User: The target is a DUF3168 domain-containing protein from Alcaligenaceae.

Target sequence: MKTRVQLYVEGVRAALRAAPGFPAKVEDSPVRAHTFVQDRVITVQPGSETVTEGATPRVNRVREIHLLVHTAGDNGLDLSESIFGAAHPIVMSFSGPGLVQVQELRTDEPRYANGDLERQVITKRYLFYYQTADDSLSE

Starting binder: SNAPEPLTRRQRRDAEEVLRIAGDRDAELIRLVREMISKPMTKLEQTSAVMDIIAAVKESDAFSPADKREMREYLRRILRSI

The predicted pose of the binder on its target:
């Protein structure tokens, strides 16, 4: 049985893959994305979560969901902007069971893998506000 | 900041629109919204209060689907602004 967060992560990956002309490969594995030979890769990964107690038997949760864009070459940062431009409306319109709202949080400073300035990783963080039962991450 | 703060003027205006739509048709929903308006809360408490009110709107039998959509839109606007 999949947790709600796993459904959201898989759902976002699927929505990006389904978008016509999406300008990056959607890679499930952060390991393959890190060691890739391609210059346009996006991964979707869960981040931290804040749990808030509600007045009901439900639990209110705010989960970071991270989009990591991997690019290479002199124009890598410009390519990252194009990839995020295509991804952002897809993420912001995403829906799923128990999902209350999606909100943009921040974009991190570019990181350069192993000191290689020709390979860049930029992370954009979203907040997924969602609810579960007290004793379940799936319901 | 972790300090309790009242809703902003815009947030309060949106919360009052929820009350206008609700009228007197669901006492628990009205209580939750009024508590959020009147009580200073931390940002985390405000987030939780709005999420609980959204759930109460969804579960209520007192409103049309159109009224529920309108209330949820105001509530989502508050949530985005926290």
């Amino acid at each position: 049985m999949k947790t709600r967060v796993q459904l959201y992560v898989e759902g976002v990956r699927a929505a990006l893959r389904a978008a016509p002309g999406f300008p990056a490969k959607v890679e499930d594995s952060p390991v393959r994305a890190h060691t890739f030979v391609q210059d346009r890769v996006i991964t979707v990964q869960p981040g931290s979560e804040t749990v808030t107690e509600g007045a009901t038997p439900r639990v209110n949760r705010v989960r970071e969901i991270h989009l990591l864009v991997h690019t290479a070459g002199d124009n890598g940062l410009d390519l990252s902007e194009s990839i995020f431009g295509a991804a952002h409306p897809i993420v912001m319109s995403f829906s799923g069971p128990g999902l209350v709202q999606v909100q943009e949080l921040r974009t991190d400073e570019p990181r350069y893998a192993n000191g290689d300035l020709e390979r860049q990783v930029i992370t954009k963080r979203y907040l997924f506000y969602y609810q579960t039962a007290d004793d379940s991450l799936s319901e | 900041s972790n300090a309790p703060e009242p809703l902003t003027r815009r947030q309060r205006r949106d919360a009052e629109e929820v009350l206008r739509i609700a009228g007197d048709r669901d006492a628990e929903l009205i209580r939750l919204v009024r508590e959020m308006i009147s009580k200073p809360m931390t940002k985390l408490e405000q987030t939780s209060a709005v999420m609980d009110i959204i759930a109460a709107v969804k579960e209520s039998d007192a409103f049309s689907p159109a009224d529920k959509r309108e209330m949820r839109e105001y509530l989502r606007r508050i949530l985005r602004s926290i």

Expert: Every structure and outcome here is a model prediction, not an experimental result.

User: In the first round, do L44Y, A55R and L79N tighten or loosen the modelled complex?

Expert: They loosen it greatly, leaving no reliable placement for the binder. On its third helix, Leu44 rests against target Thr52, and Ala55 grazes target Arg58 and Gln131. Leu79, on the fourth, lies against target Gln101 and Tyr129. Crowding, charge repulsion or lost hydrophobic contact could each contribute.

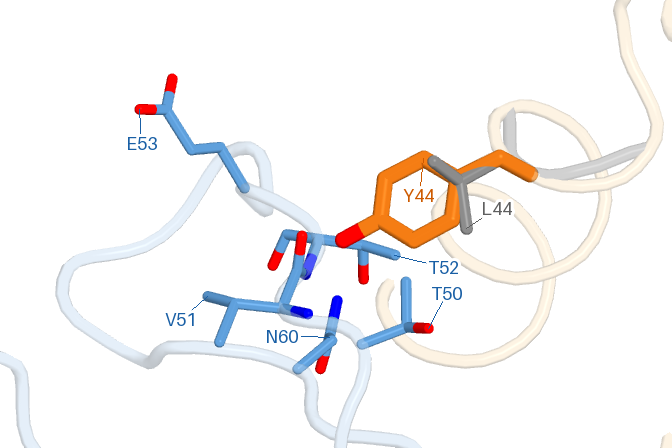
L44Y laid onto the earlier pose near target Thr52 and Asn60, with the old side chain gray, the new orange and target residues blue. The close-ups each come from a single predicted structure, whose polar contacts are dashed; the text follows the consensus of the predictions, so the two can differ.

User: Are M41L and R80A favourable or unfavourable for binding?

Expert: Favourable, by prediction, and both enter the parent sequence. Binder loop position 41 has no steady target contact either way. Arg80 skims target Gln101 and Gln103, Ala80 only Gln103, and the binder's Leu44 eases off Thr52. These contacts don't explain the gain.

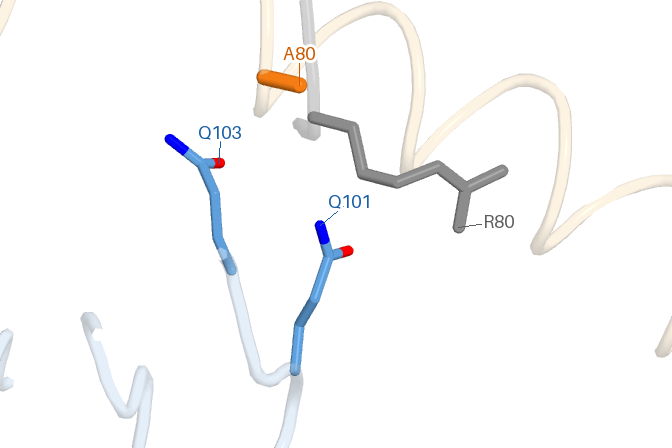
R80A beside target Gln101 and Gln103.

User: Is the A3E, L19M, M51F variant predicted to bind better?

Expert: No, far worse, with no dependable pose. Binder Ala3 and Leu19 lie outside the interface, while Met51 nestles against target Asn60, Val100, Tyr129 and Tyr130. A rigid ring may fit poorly there, though that substitution isn't tested alone.

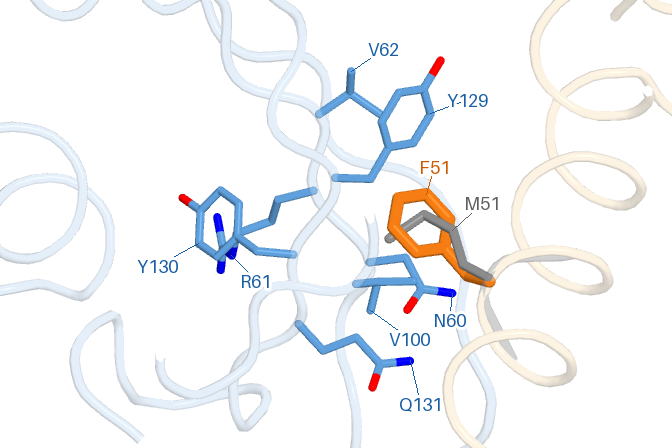
M51F among target Asn60, Val100, Tyr129 and Tyr130.

User: Relative to the parent sequence, is L44Q, M51L, L79D tighter or looser?

Expert: Much looser in the model, which cannot place it confidently. Binder position 51 stays hydrophobic but becomes branched, and Asp79 brings a charge where leucine covers target Tyr129. Either could disrupt packing.

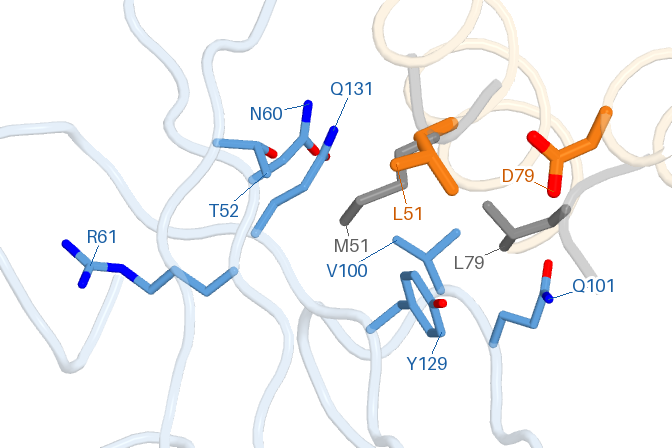
M51L and L79D near target Asn60, Gln101 and Tyr129.

User: Would L44S, I54A, R76Q and L79F tighten or loosen the grip?

Expert: Loosen it sharply, the prediction says. Binder Ala54 only brushes target Val100, where isoleucine sits snugly, and Ser44 skims Thr52. Gln76 and Phe79 keep their predecessors' partners, and Lys58 gains a hydrogen bond to the target's Gly96 backbone. Reduced hydrophobic contact may explain part of the drop.

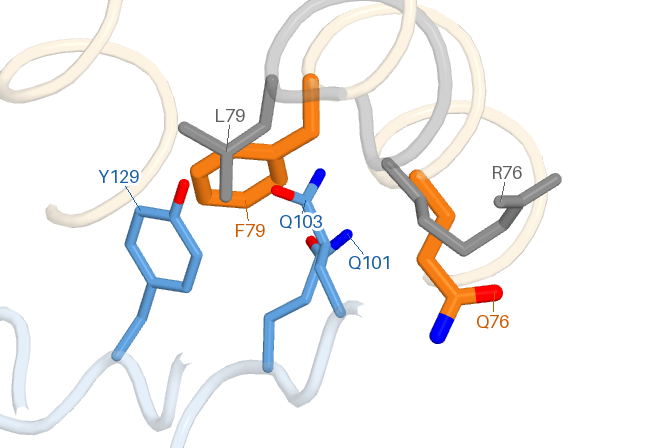
L79F and R76Q by target Gln101, Gln103 and Tyr129.

User: Do E28M, K43A and I54L leave binding unchanged?

Expert: No, predicted binding goes up, and all three are kept. Binder positions 28 and 43 stay off the target. Leu54 trades isoleucine's close fit on target Val100 for light contact with Val100 and Gln101. Leu44 regains target Thr52 and Leu79 reaches Gln103, so the binder may be seating better overall.

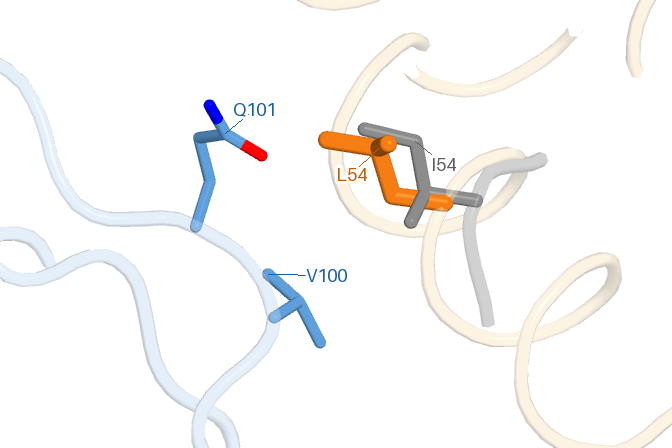
I54L beside target Val100 and Gln101.

User: What do L44R, E59A and L79I do to the modelled complex?

Expert: They loosen it greatly. Binder Arg44 keeps target Thr52 and hydrogen-bonds to the Val51 backbone. However, Ala59 forfeits the salt bridge to target Arg58, and Ile79 holds Tyr129 but loses Gln101 and Gln103. Those losses plausibly outweigh the new bond.

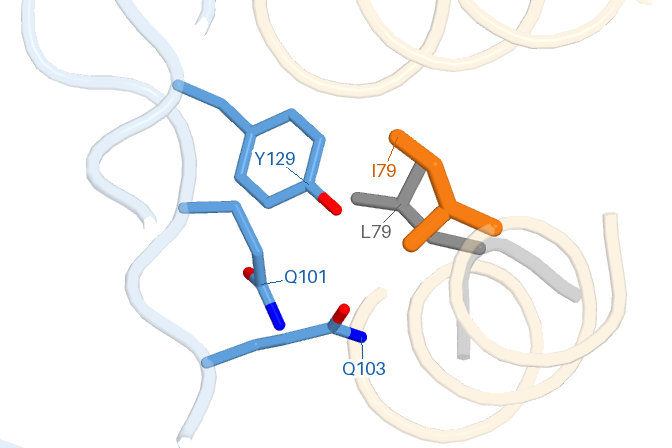
L79I near target Gln101, Gln103 and Tyr129.

User: Are L44A, M51I and K58M favourable?

Expert: They look neutral in the prediction, so the parent sequence stands. Binder Ala44 only grazes target Thr52. Ile51 keeps target Asn60 and Tyr129, exchanging Val100 and Tyr130 for Gln131. Met58 replaces lysine's hydrogen bond to the target's Leu99 backbone with packing against Val100, whose backbone now bonds to binder Arg72. Gains and losses may cancel.

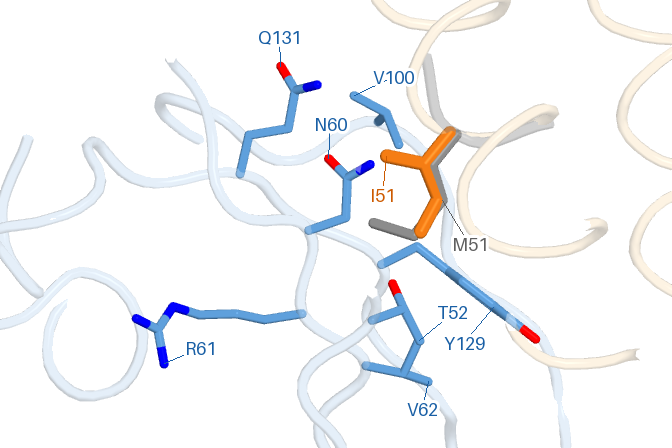
M51I among target Asn60, Val100, Tyr129 and Gln131.

User: Is D52E, L54F, E59K, R76F predicted to be the better binder?

Expert: No, far worse, without a credible pose. Binder Asp52 hydrogen-bonds to target Asn60, Gln131 and the Ala55 backbone, a network that longer glutamate may overshoot. Lys59 likely repels target Arg58, and the phenylalanines could crowd Val100 and Gln101.

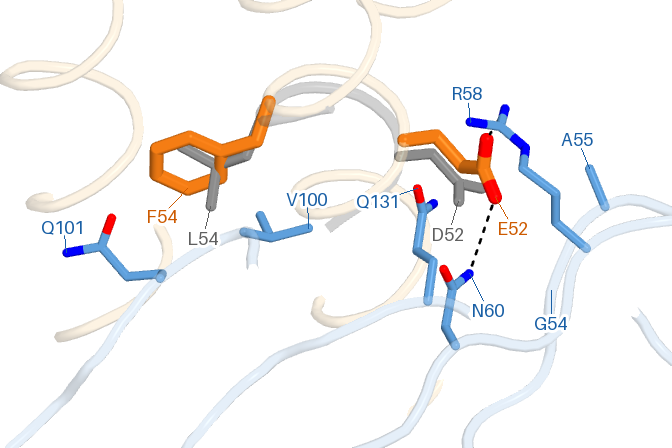
D52E and L54F near target Ala55, Asn60, Val100 and Gln131.

User: Is L32M, L44H, T47Y, M51N tighter or looser?

Expert: Far looser, as modelled, with no settled position. In the parent sequence, Leu32 skims target Ala55, while Thr47 and Met51 both lean on target Tyr129. Bulky Tyr47 and short, polar Asn51 could each spoil that fit.

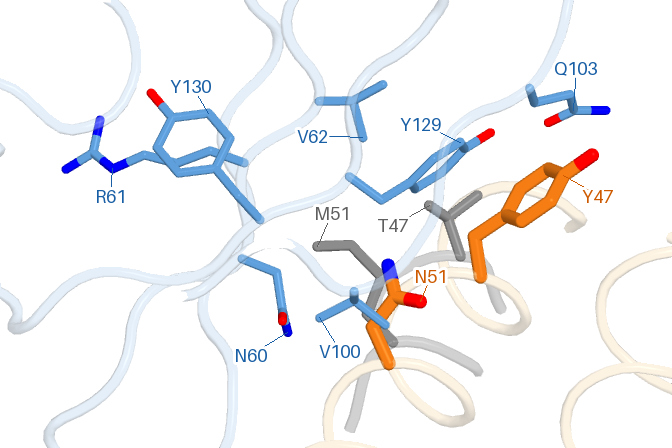
M51N and T47Y near target Asn60 and Tyr129.

User: How would L44E, L54I, E59M and L79K affect the grip?

Expert: They are predicted to loosen it severely, and the pose becomes uncertain. Binder Met59 cannot form the salt bridge to target Arg58, and charges replace the leucines against target Thr52 and Tyr129. Ile54 serves in earlier parent sequences, making it a weaker suspect.

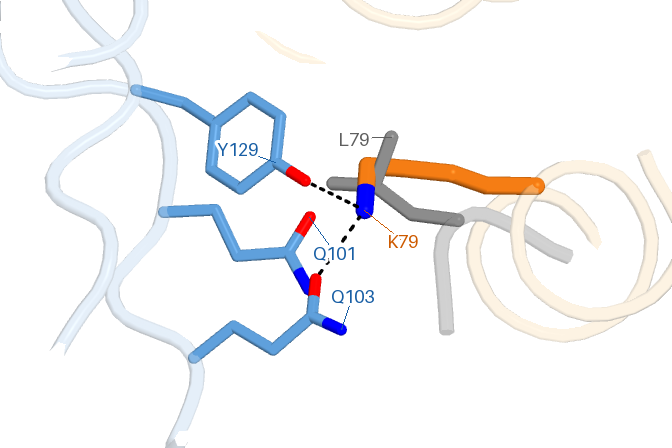
L79K by target Gln101, Gln103 and Tyr129.

User: Do L44A and R76W leave binding unchanged?

Expert: No, predicted binding falls steeply, and no trustworthy pose remains. Ala44 also appears in the neutral variant, albeit with different companions, so suspicion falls on Trp76. Its broad ring may not fit where the binder's flexible arginine lies against target Gln101.

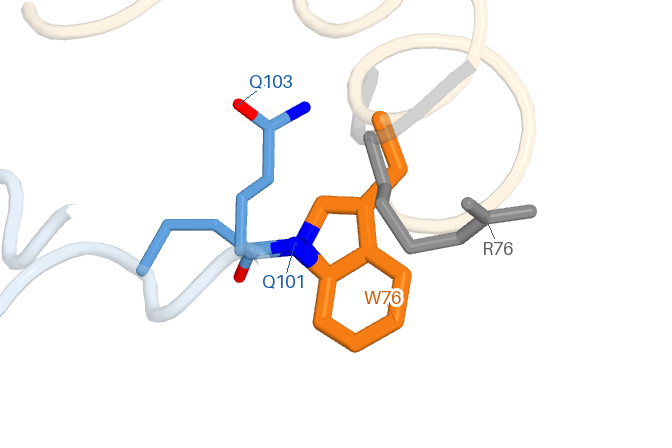
R76W near target Gln101 and Gln103.

User: Do R10E, E16L, L54M and R72L tighten or loosen the complex?

Expert: They tighten the modelled complex, and all four carry forward. Binder positions 10, 16 and 72 have no steady target contact. Met54 settles against target Val100 and Gln101, which leucine only brushes. Binder Met51 loses Val100, but Lys58 now lies against it and hydrogen-bonds to its backbone. Methionine's reach may help, though it isn't isolated.

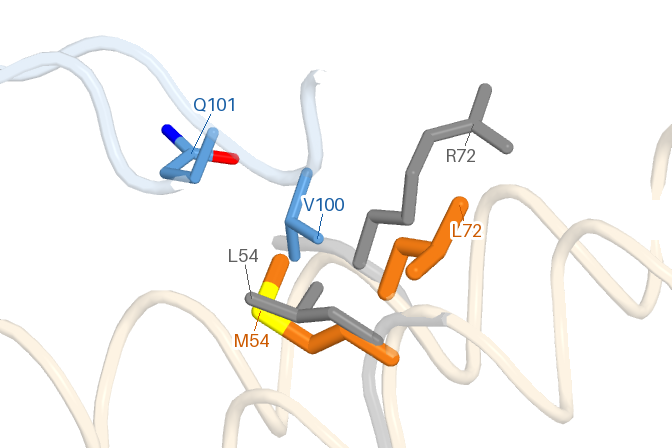
L54M and R72L with target Val100 and Gln101.

User: Are L44N, S48Q, K58F and L79Q favourable or unfavourable?

Expert: Strongly unfavourable by prediction, with no convincing placement. Binder Ser48 hydrogen-bonds to target Asn60 and the Glu53 backbone, perhaps leaving little room for glutamine. Phe58 cannot supply lysine's bond to target Val100, and both leucine sites turn polar.

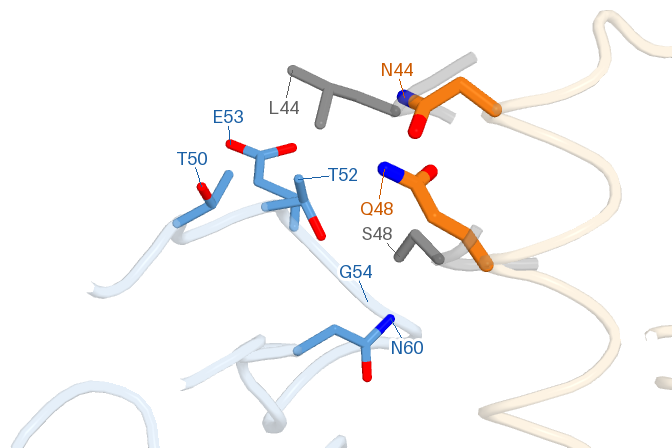
S48Q and L44N near target Thr52, Glu53 and Asn60.

User: Is L44K, S48V, L79A predicted to bind better?

Expert: No, much worse, and its pose is unresolved. Binder Val48 lacks serine's hydrogen-bonding hydroxyl, Ala79 probably falls short of target Tyr129, and Lys44 puts a charge beside target Thr52. Their effects can't be separated.

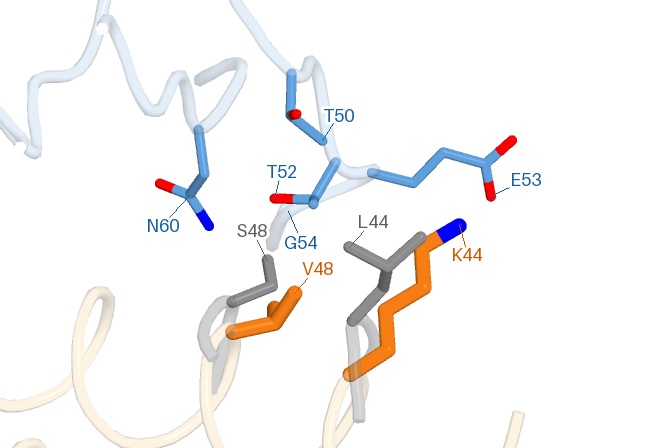
S48V and L44K near target Thr52, Glu53 and Asn60.

User: Is Q46R, M71Q, R76K tighter or looser than the parent sequence?

Expert: Neither; predicted affinity is about the same, and none is adopted. Binder positions 46 and 71 stay off the target. Lys76 rests against target Gln101 as arginine does, suggesting that either long, flexible, basic side chain serves.

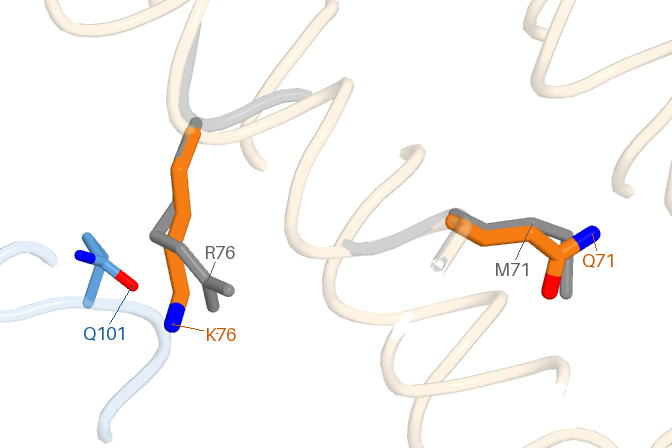
R76K and M71Q with target Gln101.

User: Would S48M, M51Q, E59Q and L79I tighten or loosen the grip?

Expert: Loosen it greatly, according to the model, which finds no reliable pose. The binder gives up Ser48's hydroxyl and the charge that pairs Glu59 with target Arg58. Gln51 and Ile79 also alter the packing around target Tyr129, so several causes are plausible.

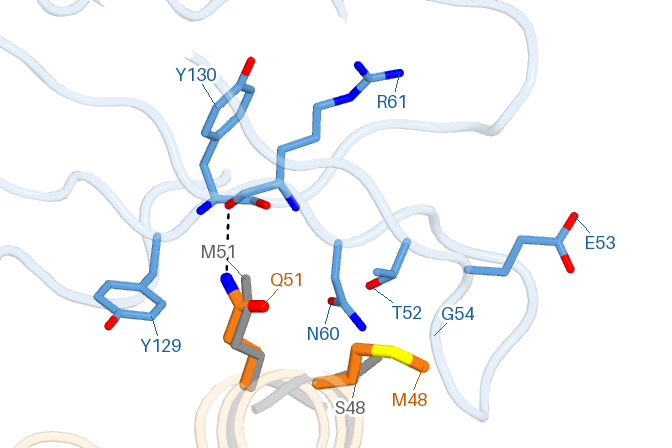
M51Q and S48M near target Glu53, Asn60 and Tyr129.

User: Which design is best overall, and what does this target want?

Expert: The best carries R10E, E16L, E28M, M41L, K43A, I54M, R72L and R80A. It is predicted to bind far better than the start, with a confidently modelled interface.

Final binder: SNAPEPLTREQRRDALEVLRIAGDRDAMLIRLVREMISKPLTALEQTSAVMDIMAAVKESDAFSPADKREMLEYLRRILASI

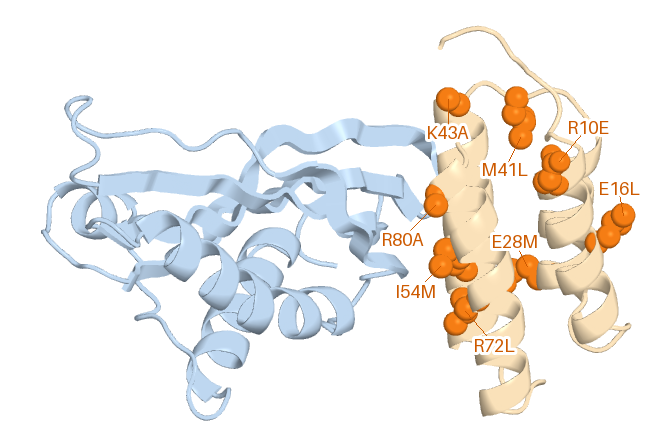
The final complex, with the target pale blue, the binder pale orange and side chains that differ from the start as orange spheres.

The predictions favour a binder whose third and fourth helices lie across the target's strands. Short, polar Ser48 and Asp52 hydrogen-bond to target Asn60 and the nearby backbone, Lys58 bonds to the target's Val100 backbone, and acidic Glu59 pairs with target Arg58.

For packing, they favour the binder's Thr47, Met51 and Leu79 around target Tyr129, Leu44 against Thr52, Met54 against Val100 and Gln101, and arginine or lysine at 76 against Gln101. Ala44, Ile51 and Met58 are tolerated together.

They argue against aromatic rings at binder positions 47, 51, 54 and 76, polar residues at 44 and 51, and replacing Ser48, Asp52, Glu59 or Leu79. Because the substitutions all come in groups, each individual preference remains an inference.